Interviewer: The target is a CYTH domain-containing protein from a Clostridiales bacterium.

Target sequence: MKKRIEIEAKFELLNVKELLKILEELEKDNNAKLVEENEIQKDTYFTPNDRNFLDKRPVAEWLRTREEKEKYSITYKNWAKEDGENAKFKCREVETNVDDIDAIREIFDVLKVRELVVVEKTRTSYLYKDIIISIDIVEKLRKFCRIRI

Starting minibinder: RLRARARMSGGRFRFTFDIDDDDDDDDGAPVFTREDVKRFVEELKKYADEVDDDEDKRKVRVFIDLLRSLFR

The predicted pose of the binder on its target:
Amino acid sequence: MKKRIEIEAKFELLNVKELLKILEELEKDNNAKLVEENEIQKDTYFTPNDRNFLDKRPVAEWLRTREEKEKYSITYKNWAKEDGENAKFKCREVETNVDDIDAIREIFDVLKVRELVVVEKTRTSYLYKDIIISIDIVEKLRKFCRIRI
Amino acid sequence: RLRARARMSGGRFRFTFDIDDDDDDDDGAPVFTREDVKRFVEELKKYADEVDDDEDKRKVRVFIDLLRSLFR
């Protein structure tokens, strides 16, 4: 069975000029193709009934559903290595599309899987030299479940 | 806050630029300094060494070049 490994890193940008340079290059390049424009992604994050993923710091495990235009998916990520420490650039990722997100919510209700937070993004994406470049506007970042101490 | 995310999964390569109005991390990926870029590039080079497909090797090179451009 194939391992599902994702290589991913986030970097904080100090200067918006780097972003603007990339956008200018995309608009000038005849090989760039707009593939998503202002598409909303709604991510809901969950934790199993008998444990809270947020208790480990930094957080290692994530379970989410994602709702997009005409596409729904469920994703599990685990950043922890066998020794319990989080990897820097690699996580185990298990993801599949689902036809009926309401059915997933009913399953989670039966299993007492708890909602943690909802995140919405507006995404615009280009296909450029077989690389996808996305610009996400993260808005309405609200914690709708009660995660209080 | 402005963040860039570089992701490679199943032969697909994505840069994502997150424009936040406040500071939540929503997918668990750690946020790294510019010094970590070199180590991430080394992981990408390891992936490229394992692939036989010349187009996939080209994609890795383009991805590395864009990443370096962002963090000069």

Designer: All structures and outcomes here are computed by a structural model, so they are plausible but unconfirmed by measurement.

Interviewer: What does F15A do to the binder?

Designer: Computed binding goes down. F15, in the binder's second strand, makes backbone hydrogen bonds with the target's I132 and S134. Alanine could make these too, yet the model cannot place the variant reliably, so the ring may support the binder's own fold.

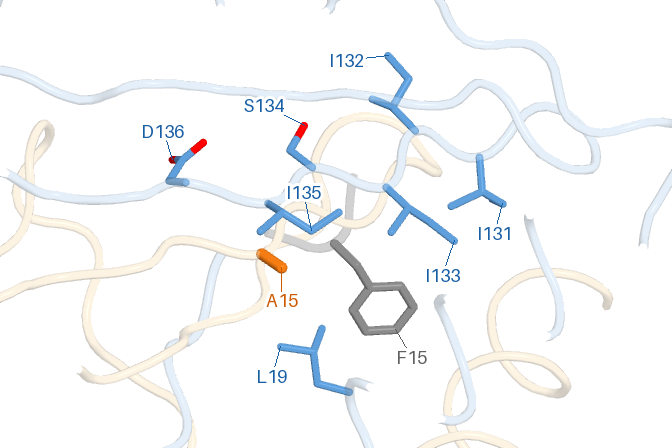
F15A laid onto the parent's pose near target I132 and S134, with the old side chain gray, the new one orange and target residues blue. Only one of the repeated predictions is pictured each time, with dashes for its possible hydrogen bonds; the description keeps to bonds found in a majority of the models.

Interviewer: And G10D together with D25A?

Designer: The pair is predicted to improve binding and becomes the parent. Neither loop position had a steady target contact. D10 now forms a salt bridge with the target's K2, while A25 stays free. Binder D21 and D24 also gain bridges to target K10 and K140. Neither swap can take sole credit.

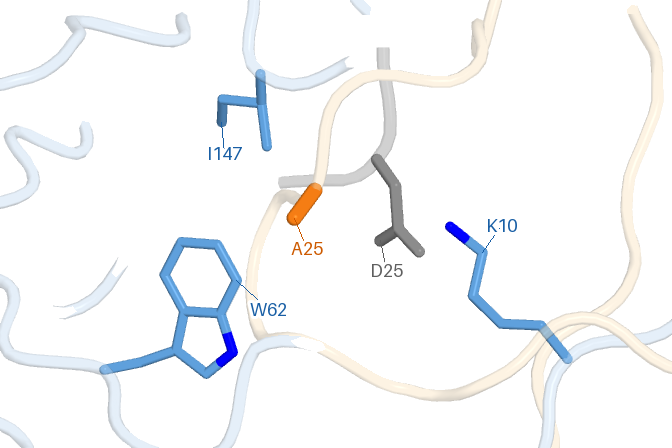
D25A with target K10, W62 and I147.

Interviewer: How about I19F with A25V?

Designer: That variant falls far behind in the prediction. I19, in the second strand, hydrogen-bonds through its backbone to the target's D136 and V138 and rests against I137, whereas A25 has no steady partner. The new complex is too uncertain to reveal which swap matters.

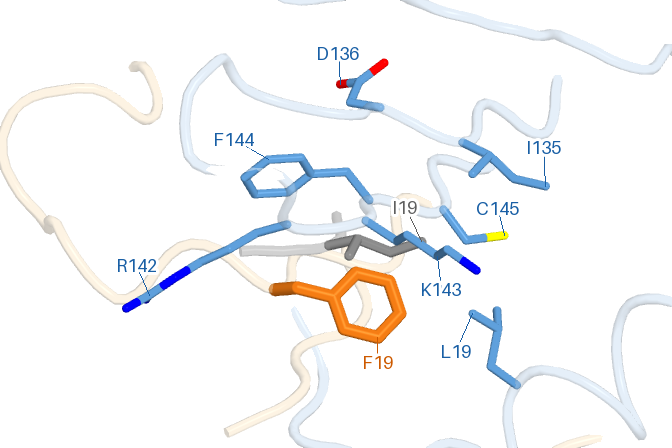
I19F with target L19, I135 and D136.

Interviewer: What happens with R7K?

Designer: It is predicted to be harmless, and the parent stays. In the first strand, lysine keeps arginine's contacts with the target's E6 and E8 and its salt bridges to E6 and E93. Either positive side chain seems to suit this acidic patch.

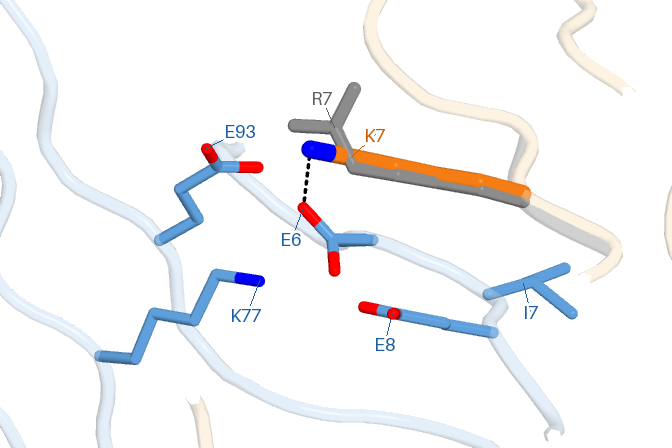
R7K with target E6, E8 and E93.

Interviewer: And F13L?

Designer: Computed binding drops sharply. F13, in the second strand, lies against the target's I131 and makes a backbone hydrogen bond with I132. Leucine yields no dependable binding mode, suggesting that a smaller hydrophobic group cannot replace the ring.

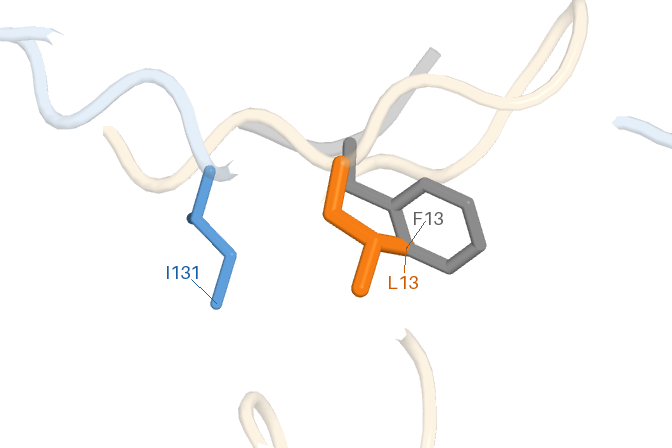
F13L beside target I131.

Interviewer: What about D26Y?

Designer: Computed binding is essentially unchanged, so the parent keeps D26. This loop aspartate only grazes the target's K10 and Y45. Tyrosine meets target Y45, W62, V117 and I147, with a backbone hydrogen bond to Y45. The contacts don't explain why this brings no gain.

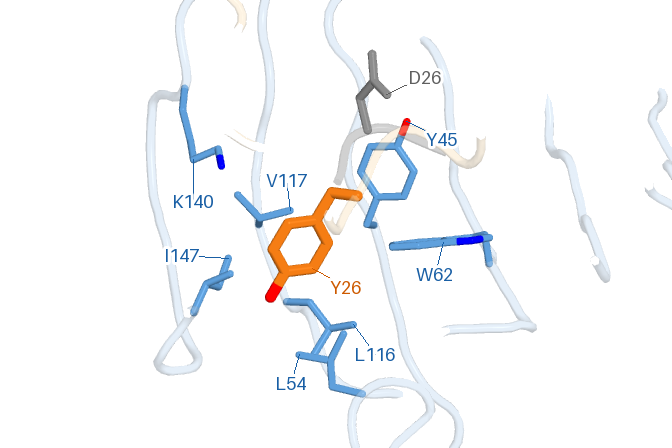
D26Y with target Y45, W62, V117 and I147.

Interviewer: How does F17L fare?

Designer: It underperforms in silico. From the second strand, F17 reaches the target's L13, L19, I22, I133 and I135. Leucine keeps the backbone hydrogen bonds to target S134 and D136 but loses L13 and I133, so it probably underfills this hydrophobic pocket.

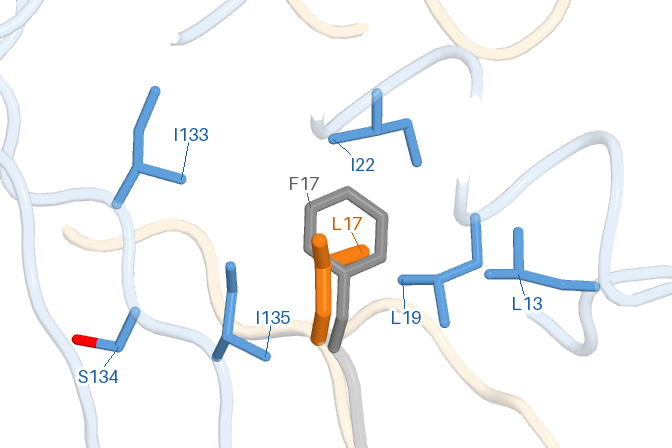
F17L among target L13, L19, I22, I133 and I135.

Interviewer: What if I19F is combined with Y47F?

Designer: The combination is predicted to impair binding severely. The parent's I19 pairs with the target strand at D136 and V138, and its Y47, in the first helix, touches target I7. The variant has no trustworthy placement. Both variants containing I19F fare badly, which makes that bulky ring suspect, but it is never tested alone.

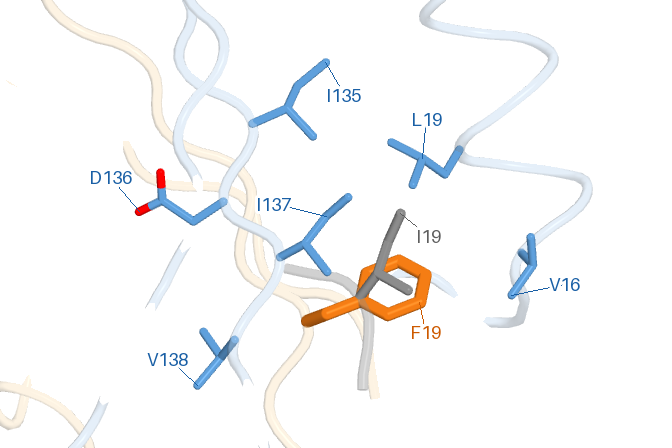
I19F with target I135, D136, I137 and V138.

Interviewer: What does A29V do?

Designer: Computed binding rises greatly, making this the new parent. In the binder's long loop, A29 touches the target's E8, K10 and W79. Valine trades W79 for A9, and its branched side chain may fit more snugly along that strand. Binder R5 also gains a salt bridge to target D136, and D26 meets target W62.

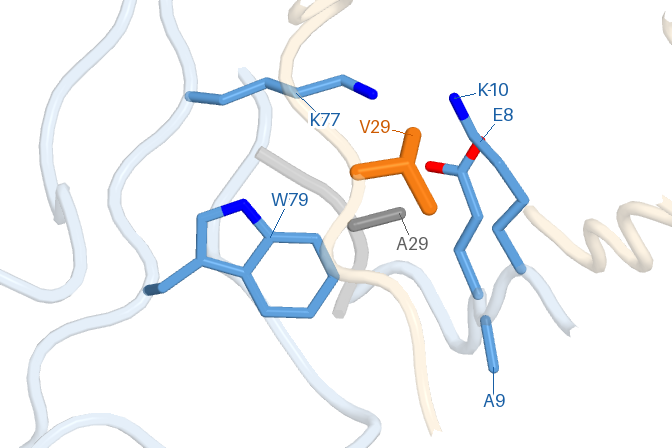
A29V with target E8, A9, K10 and W79.

Interviewer: And L67V?

Designer: It comes out far behind in the prediction. L67 extends from the second helix to the target's F11. Valine has no steady target contact and is presumably too short to reach that ring.

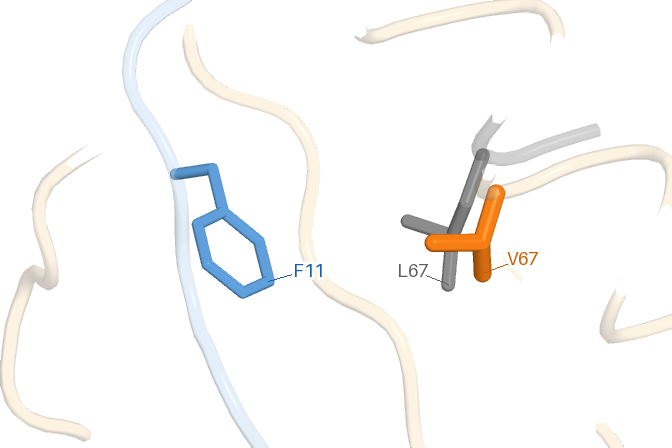
L67V beside target F11.

Interviewer: How about F40V?

Designer: This swap is predicted to be very harmful. F40, in the first helix, covers the target's I7, E8, A9, F11 and F89. Valine merely brushes F11, probably leaving a hollow in a largely hydrophobic patch.

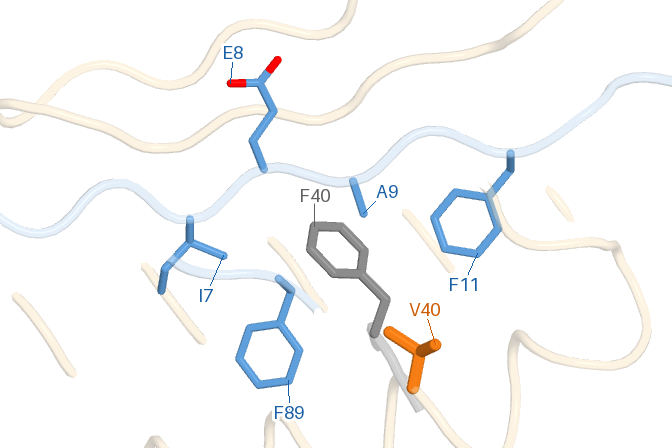
F40V with target I7, E8, A9, F11 and F89.

Interviewer: What comes of D21S?

Designer: Computed binding falls. The loop residue D21 forms a salt bridge with the target's K10, while neutral serine finds no lasting partner. The lost charge pairing is the likely cost.

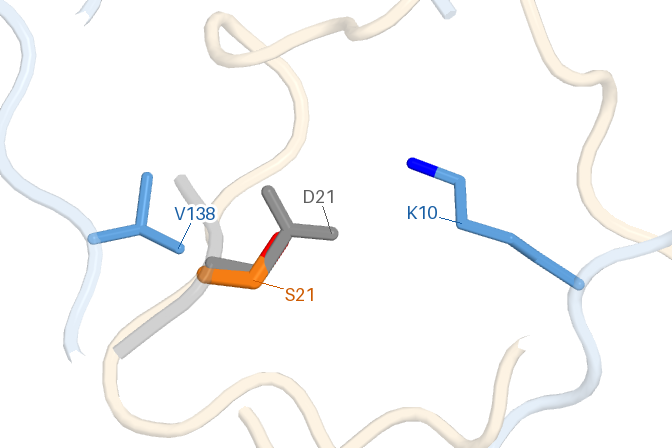
D21S with target K10 and V138.

Interviewer: And E43K?

Designer: It underperforms by a wide margin in silico. E43, in the first helix, leans on the target's F89 and forms a salt bridge with K90. Lysine keeps F89 and adds a hydrogen bond to target N86 but loses the bridge. A positive charge seems poorly suited beside K90.

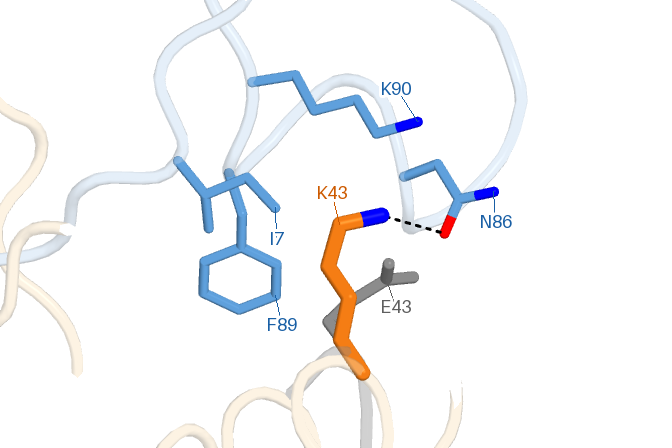
E43K with target N86, F89 and K90.

Interviewer: What about L70M?

Designer: The swap is predicted to impair binding. From the second helix, L70 touches the target's L13, E18 and I22, whereas methionine retains only I22. Branched leucine probably fills this space better than a slender, flexible chain.

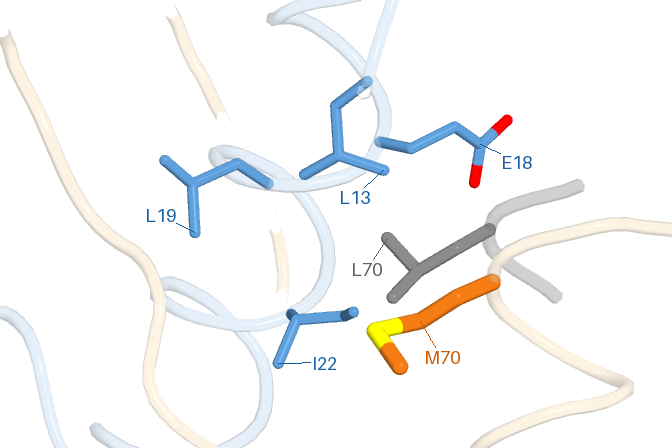
L70M with target L13, E18 and I22.

Interviewer: How does P30M do?

Designer: Computed binding goes down steeply. P30, in the long loop, sits against the target's W79 and makes a backbone hydrogen bond with K10. Methionine loses both and touches target P58 instead. Proline's rigidity may be what holds the loop in position.

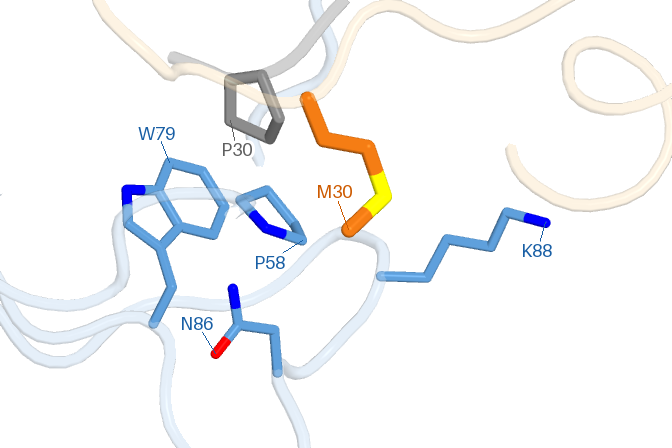
P30M with target P58 and W79.

Interviewer: And L2V?

Designer: It is about neutral in the prediction and is not carried forward. Early in the first strand, valine preserves leucine's backbone hydrogen bond and contact with the target's L13 but gives up V16 and L19. Those outer contacts appear dispensable.

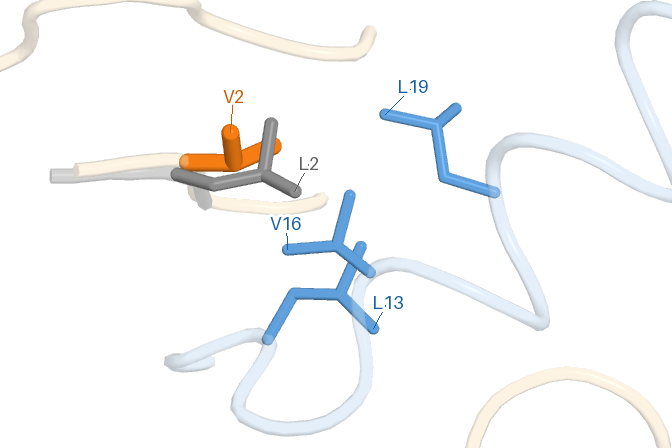
L2V with target L13, V16 and L19.

Interviewer: What does S69R do?

Designer: It outperforms the parent in silico and is kept. S69, in the second helix, hardly reaches the target's E18. Arginine lies along target E18 and I22 and forms salt bridges with E18 and E25. Its length and charge seem to suit that acidic helix face, outweighing losses elsewhere, including binder D21's bridge to target K10.

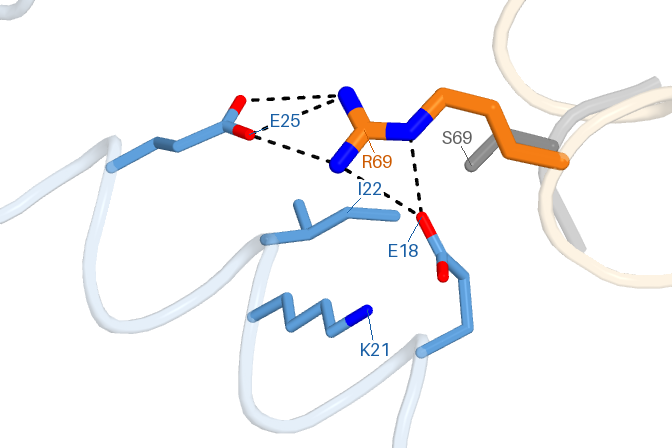
S69R with target E18, I22 and E25.

Interviewer: Which design comes out best overall?

Designer: The one carrying G10D, D25A, A29V and S69R. It is predicted to bind far better than the start, with a confidently modelled interface.

Its sequence is: RLRARARMSDGRFRFTFDIDDDDDADDGVPVFTREDVKRFVEELKKYADEVDDDEDKRKVRVFIDLLRRLFR

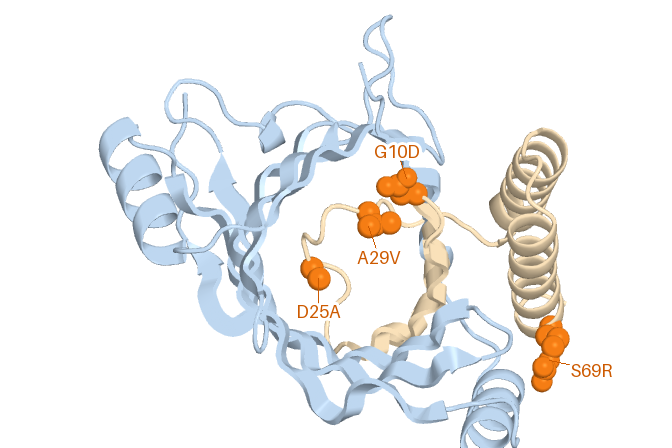
The final complex, with the target pale blue, the binder pale orange and side chains that differ from the start as orange spheres.

Interviewer: So what does this target want from a binder?

Designer: The predictions favor binder strands that pair with the target's backbone along I7 to L13 and I132 to V138, supported by well-fitting hydrophobic side chains. On the binder, that means phenylalanine at 13, 15, 17 and 40, leucine at 67 and 70, and probably isoleucine at 19. In the long loop, they favor valine at 29 against target E8 to K10, and proline at 30 against target W79.

They also favor complementary charges: arginine or lysine at binder position 7 near target E6 and E93, arginine at 69 near target E18 and E25, and glutamate at 43 near target K90. Aspartate is preferred to serine at 21, although its bridge is absent from the final model, and D10 with A25 is favored as a pair.

Binder positions 2 and 26 tolerate the swaps tried, so extra contacts alone need not raise predicted binding. The changes to avoid are shrinking the central hydrophobic side chains, replacing the loop proline and putting a positive charge beside the target's K90.